Designing a minibinder against a Ner winged helix-turn-helix protein

The target was the Ner winged helix-turn-helix DNA-binding domain-containing protein from Rhodospirillales, possibly just one domain of it.

Target sequence: MDEASSPRQEDETTADWHPADVLAALKKRGLTLAGLSTSNGYHSTAAGKALKRQWPALERLIAEAIGRKPAEIWPSRYRAMPNASQPEYSDDRSA

Starting binder: DRLRRKIERAIRLFYRVLRAMRNGDREEFFDALNRFLDIMEDILEGQGLSADFLDDYYLYFVYFFFN

Predicted structure:
């Protein structure tokens, strides 16, 4: 039983999902990264690249397909501004 | 002809990146940047050139967008 030691028990953890877990979640729903990409007007490799680096539009598509929020799958990409989707750091940077 | 079309698309994507940086539009910035780097990779590899240096440009653009 790995449920008690699962990282998913801590919603505020810093651990992003492993790419294999994303693939497994998609596969359980009959989806592929390539199919998800092309059905939304992207090159077939786009969703796969979103696993490797930030691509918010693809992150939303993947997360929606899994039934999760992007911040649940990639906390490290969204932790800096949990309440806003756009960065606005004028006070910190202009000062 | 096909190379020309790819180059023209790359130029349009590059201007989209610049506009997103000026507007502070995070989602458009990443969408345009990733699409730009993808087409650049395709162009370079189609010419037998390494595209490895594009990883540095990704980091460079991301740094400038947030700083």
């Amino acid at each position: 039983m790995d449920e008690a030691s699962s990282p998913r028990q801590e919603d505020e953890t810093t651990a992003d999902w492993h790419p294999a877990d994303v693939l497994a979640a998609l596969k359980k729903r009959g989806l592929t990264l390539a199919g998800l990409s092309t059905s939304n007007g992207y090159h077939s490799t786009a969703a796969g690249k979103a696993l490797k680096r930030q691509w918010p539009a693809l992150e939303r598509l993947i997360a929606e397909a899994i039934g999760r929020k992007p911040a649940e799958i990639w906390p490290s990409r969204y932790r800096a501004m949990p309440n806003a989707s756009q960065p606005e750091y004028s006070d910190d940077r202009s000062a | 002809d096909r190379l020309r079309r790819k180059i023209e698309r790359a130029i349009r994507l590059f201007y989209r990146v610049l506009r997103a940086m000026r507007n502070g539009d995070r989602e458009e910035f990443f969408d345009a940047l990733n699409r730009f780097l993808d087409i650049m990779e395709d162009i370079l590899e189609g010419q037998g050139l390494s595209a490895d240096f594009l990883d540095d440009y990704y980091l460079y653009f991301v740094y400038f967008f947030f700083n």

All structures and binding effects here were computed, not measured, and could be mistaken.

1. With E27S, E41N and N67Q, predicted binding came out far weaker than for the parent sequence, and no reliable pose emerged. In the binder's second helix, Glu27 had formed a salt bridge with target Arg60 and rested against Pro56, while Glu41 had paired with target Lys49. Terminal Asn67 had only grazed the target. Losing both charge pairs was a plausible cause, though no mutation was tested alone.

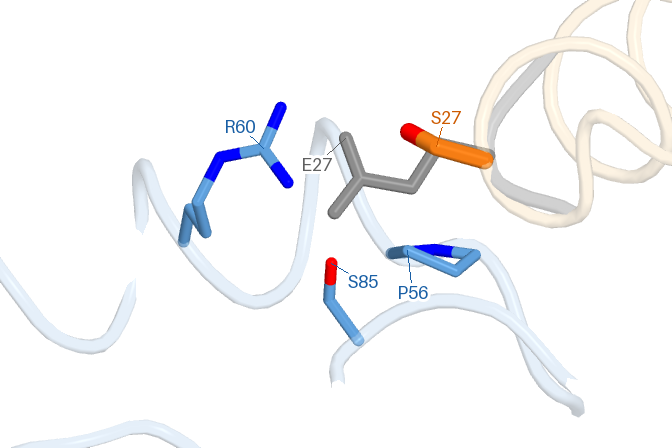
E27S overlaid on the parent pose near target Pro56 and Arg60, with the old side chain gray, the new one orange and target residues blue. Each close-up shows one of several predicted models, with close polar atoms joined by dashes; the text follows the consensus of the predictions, so the two can differ.

2. Following L37D, the modelled complex was far less stable, with no convincing pose. Binder Leu37 had only brushed target Arg53, so contacts explained little. Aspartate is a poor helix former and may have disturbed the binder's own packing.

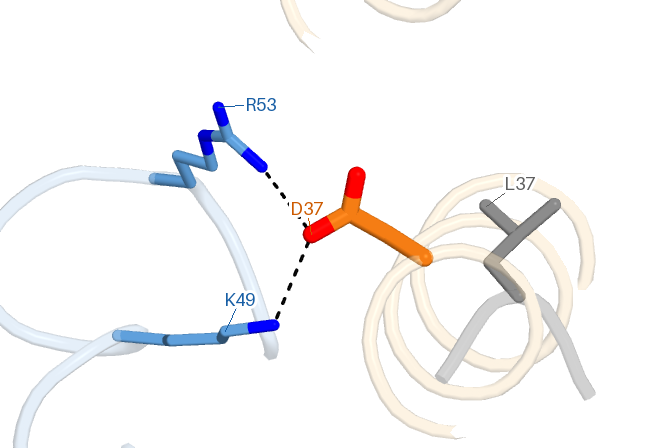
L37D near target Lys49 and Arg53.

3. Given E27V, D31A and F65L, the binder was expected to bind far worse and could not be placed reliably. Valine could not keep the salt bridge to target Arg60, nor alanine the hydrogen bonds from binder Asp31 to target Tyr42 and Trp55. Binder Phe65 had made no lasting contact, so I would suspect the two lost carboxylates.

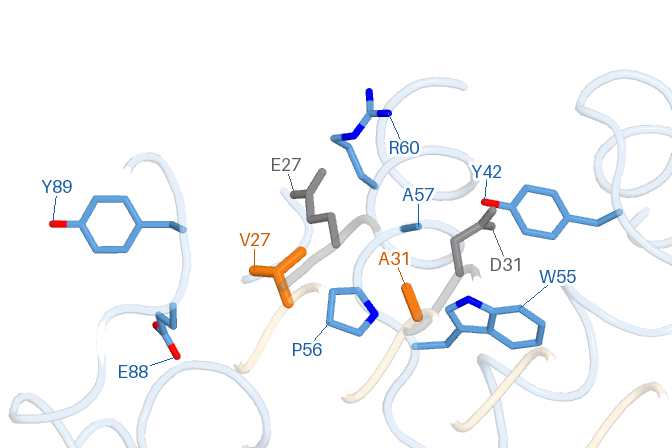
E27V and D31A with target Tyr42, Trp55, Pro56 and Arg60.

4. What D55E did to predicted binding was leave it about as it was. In the binder's third helix, Asp55 had just reached target Arg53, and the longer glutamate formed a salt bridge with it in a shifted pose. An exposed charge pair may barely repay the cost of displacing water. The parent sequence stayed.

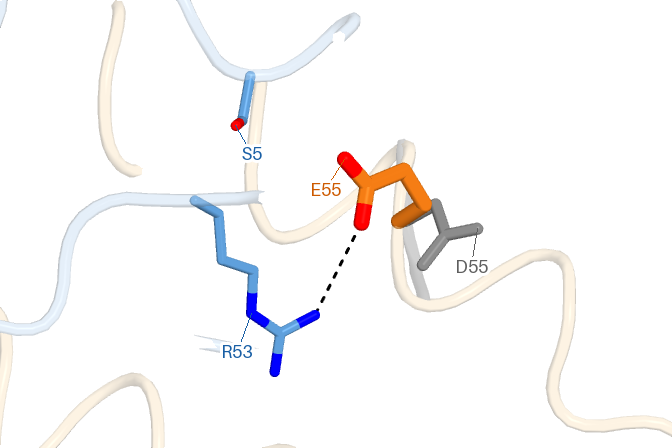
D55E beside target Arg53, with the old binder overlaid on the new pose.

5. Introducing D31G, L37V and D38E sharply decreased predicted affinity and left the pose uncertain. Glycine removed the side chain that bonded to target Tyr42 and Trp55, and both glycine and valine suit helices less than the residues they replaced. Binder Glu38 kept the charge that had paired with target Lys49, but its effect could not be separated.

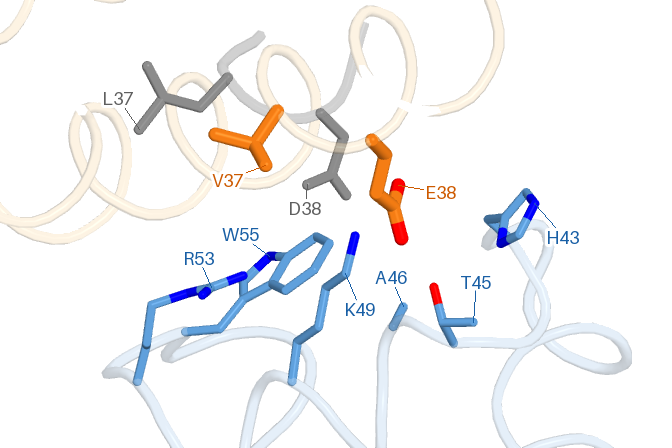
D38E and L37V near target His43, Lys49 and Arg53.

6. With N34D, computed binding came out far weaker, with no dependable pose. Binder Asn34 had hydrogen-bonded to target Arg53 and the Gln54 backbone while lying against Trp55. Aspartate is nearly the same shape but lacks the amide's hydrogen bond donor, which this target loop probably needed.

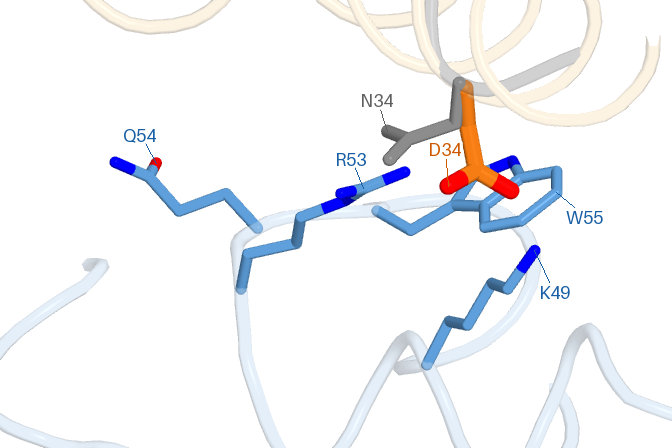
N34D overlaid on the parent pose near target Arg53, Gln54 and Trp55.

7. Following Y58Q, the predicted complex was less stable and its arrangement uncertain. Tyr58, in the binder's third helix, had leaned on target Arg53 and hydrogen-bonded to the Gln54 backbone. Glutamine presumably could not match the ring's broad face and the hydroxyl's reach.

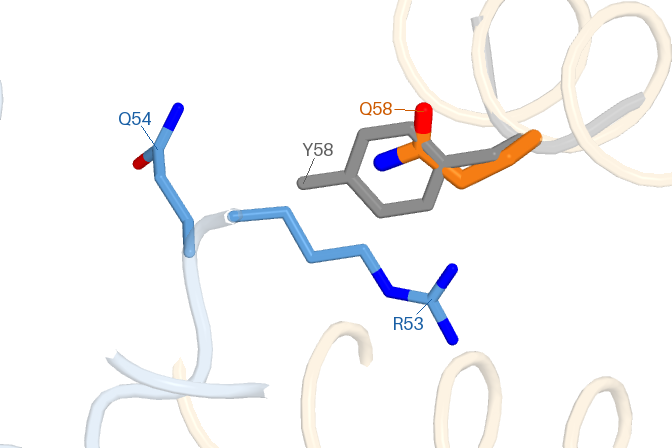
Y58Q overlaid on the parent pose beside target Arg53 and Gln54.

8. Given N67T, the binder was expected to bind much as before. Its last residue went from grazing target Arg93 to making no persistent contact, and the pose moved. That touch apparently mattered little, and the mutation was not kept.

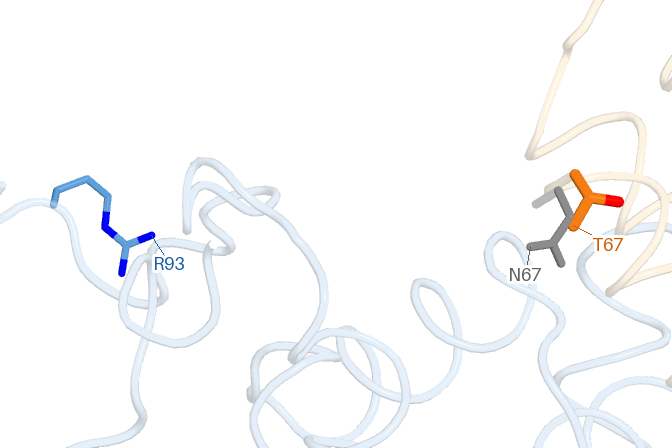
N67T with target Arg93.

9. What E27D, D38Y and L59Y did to predicted binding was strengthen it. Binder Asp27 kept the contacts with target Pro56 and Arg60. Binder Tyr38 gave up the salt bridge to target Lys49 to pack against and hydrogen-bond with His43, while binder position 59 still made no lasting contact. The pose shifted, and binder Arg35 lost touch with target Trp55. The new ring contact may have helped, but the credit belonged to the set, which became the parent sequence.

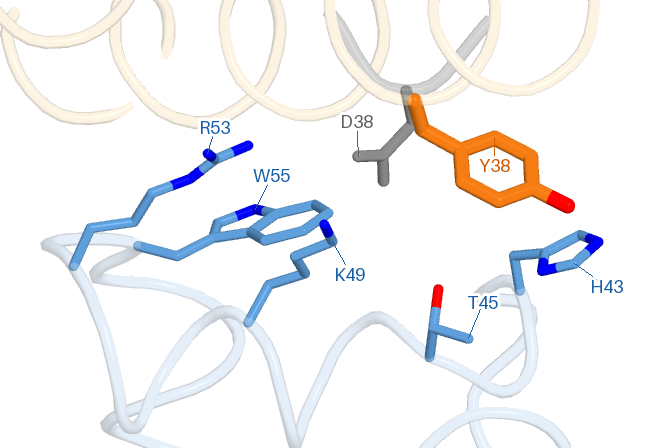
D38Y among target His43, Thr45, Lys49 and Trp55.

10. Introducing D27N, F30R and R35T greatly decreased predicted affinity, and no credible pose remained. The mutations removed the charge facing target Arg60, replaced the ring covering target Gln54 and Pro56 with a cation, and shortened the side chain resting on target Tyr42. Any of these could have hurt.

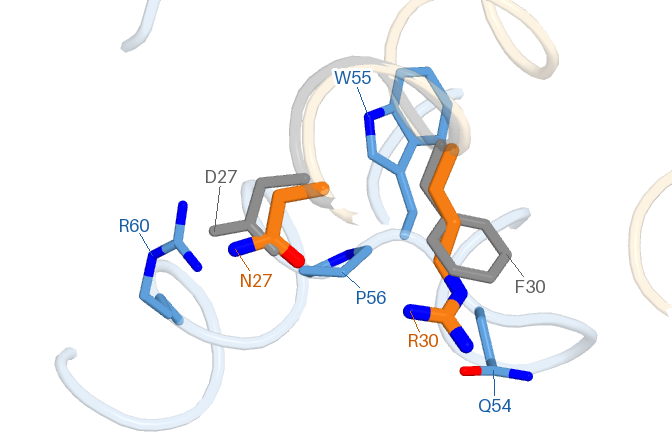
F30R and D27N overlaid on the parent pose near target Gln54, Pro56 and Arg60.

11. With Y58N, modelled binding came out far weaker than for the parent sequence. Binder Asn58 still lay against target Arg53 but lost the hydrogen bond to the Gln54 backbone. Together with the glutamine mutant, this suggested that a smaller amide could not stand in for tyrosine.

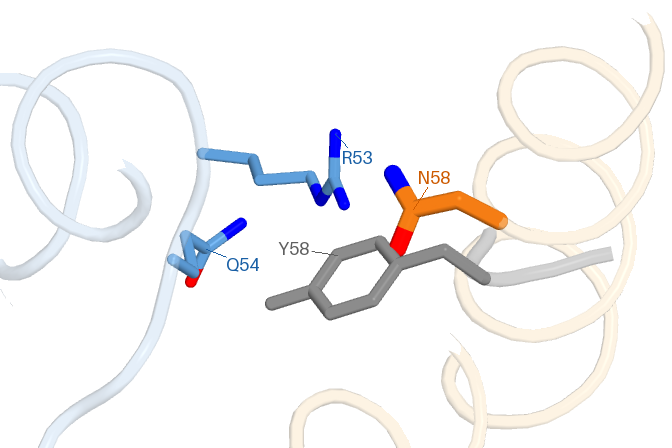
Y58N beside target Arg53 and Gln54.

12. Following F30I, R35Q and Y38D, the computed complex was far less stable. Binder Ile30 only skimmed target Pro56, where phenylalanine had covered both it and Gln54, and in the shifted pose binder Asp27 lost its salt bridge to target Arg60. Binder Gln35 contacted target Tyr42 and Trp55, while binder Asp38 touched target His43 and Trp55, hydrogen-bonded to Thr45 and paired with Lys49. These gains evidently did not offset the losses around the missing phenylalanine.

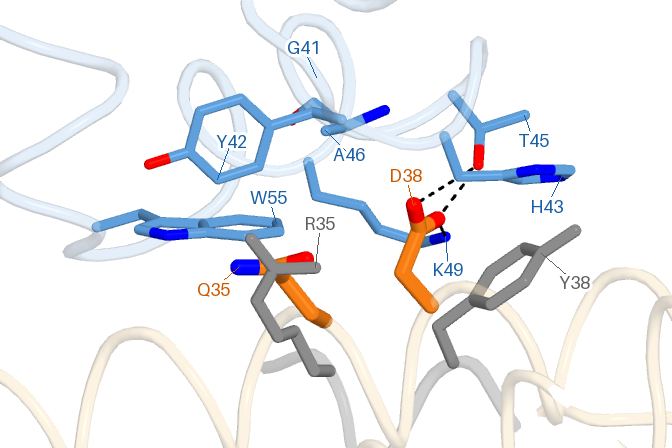
Y38D and R35Q near target Tyr42, His43, Thr45, Lys49 and Trp55.

13. Given R35Q alone, the binder was expected to bind better. Its Arg35 had rested only on target Tyr42, whereas Gln35 lay against both Tyr42 and Trp55. The pose adjusted, and binder Asp31 also packed against target Tyr42. The shorter, neutral side chain probably fitted these rings more closely, which also made it an unlikely culprit in the previous mutant. This became the parent sequence.

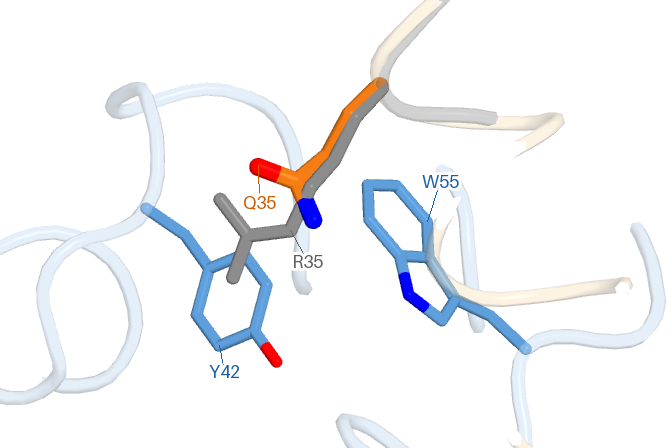
R35Q beside target Tyr42 and Trp55, with the old binder overlaid on the new pose.

14. What F30W, L37V and Y38R did to predicted binding was weaken it severely, leaving no reliable pose. Tryptophan may have been too bulky for the spot over target Gln54 and Pro56, and arginine replaced the ring on target His43 with a positive charge near Lys49. Valine altered a position that only brushed target Arg53. The individual effects stayed unresolved.

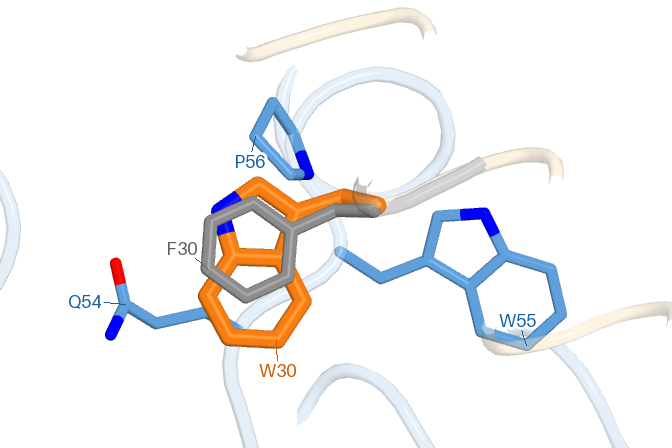
F30W overlaid on the parent pose near target Gln54, Trp55 and Pro56.

15. Introducing F30S, D31L and F65M drastically decreased predicted affinity, and the binder's placement became uncertain. Serine removed the ring over target Gln54 and Pro56, and leucine could not hydrogen-bond to target Tyr42 and Trp55. Binder Phe65 had merely grazed target Arg93, so it seemed the least likely cause.

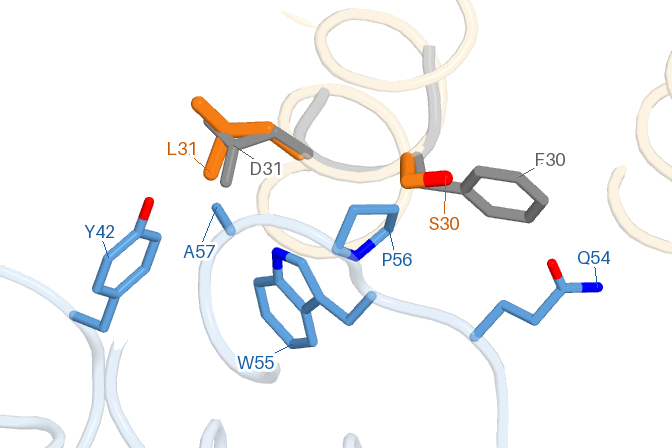
D31L and F30S overlaid on the parent pose near target Tyr42, Gln54, Trp55 and Pro56.

16. With D31L alone, predicted binding came out far weaker, again without a convincing pose. This mutation was therefore damaging enough by itself. Although target Tyr42 and Trp55 are aromatic, their hydroxyl and ring NH apparently needed a hydrogen bond acceptor, which leucine, like alanine and glycine earlier, could not supply.

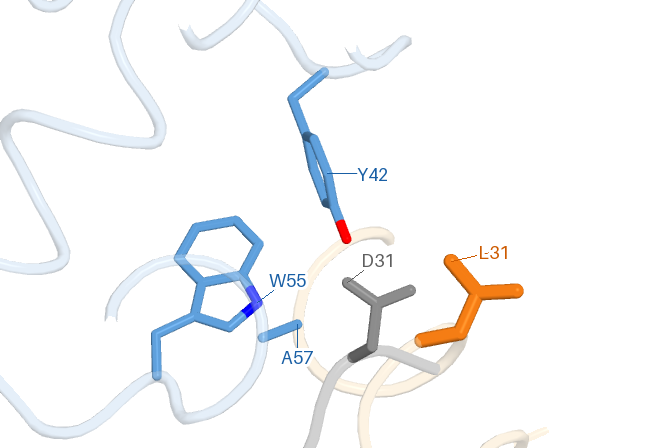
D31L near target Tyr42, Trp55 and Ala57.

17. Following D1S, the modelled complex was more stable. Neither residue at the binder's N-terminus made lasting contact with the target, so the interface did not explain the gain. The mutation was kept.

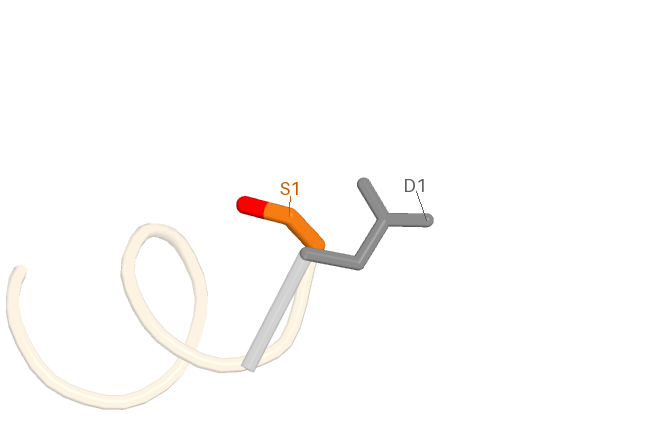
D1S, with no target residue close enough to be drawn.

That last mutant was the best overall, carrying D1S, E27D, R35Q, D38Y and L59Y. It was predicted to bind far better than the starting binder, with a confidently modelled interface.

Final binder: SRLRRKIERAIRLFYRVLRAMRNGDRDEFFDALNQFLYIMEDILEGQGLSADFLDDYYYYFVYFFFN

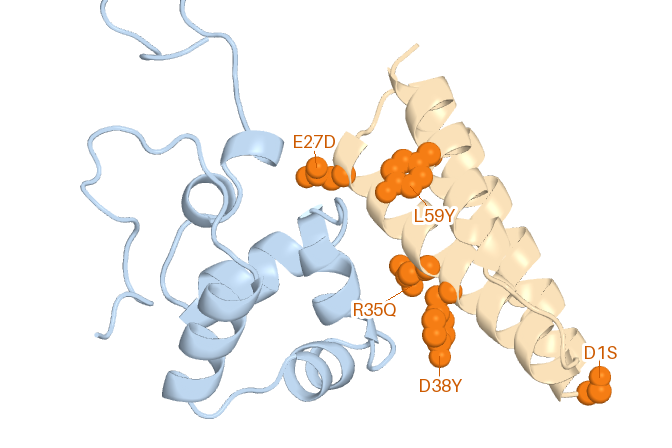
The whole final complex, with the target pale blue, the binder pale orange and side chains that differ from the start as orange spheres.

The predictions favored a binder whose second helix lay across target residues 53 to 56 and the neighboring Tyr42. The clearest preferences, each backed by a single mutation, were for binder Asp31 to accept hydrogen bonds from target Tyr42 and Trp55, binder Asn34 to offer a neutral amide to the target's Arg53 and Gln54 backbone, and binder Gln35 to fit against those two aromatic rings. From the third helix, tyrosine was favored at 58, covering target Arg53 and reaching the Gln54 backbone.

Combined mutants gave weaker evidence for an acid at binder position 27 facing target Arg60, phenylalanine at 30 over target Gln54 and Pro56, and tyrosine at 38 against target His43. In the final model, binder Arg26 also hydrogen-bonded to target Gln54 and the Arg77 backbone, though it was never varied, and binder Asp55 paired with target Arg53.

The predictions argued against a nonpolar side chain at binder position 31, aspartate at 34 or 37, a small amide at 58 and, less certainly, replacing Phe30 or neutralizing position 27. Simply adding a salt bridge did not ensure better predicted binding.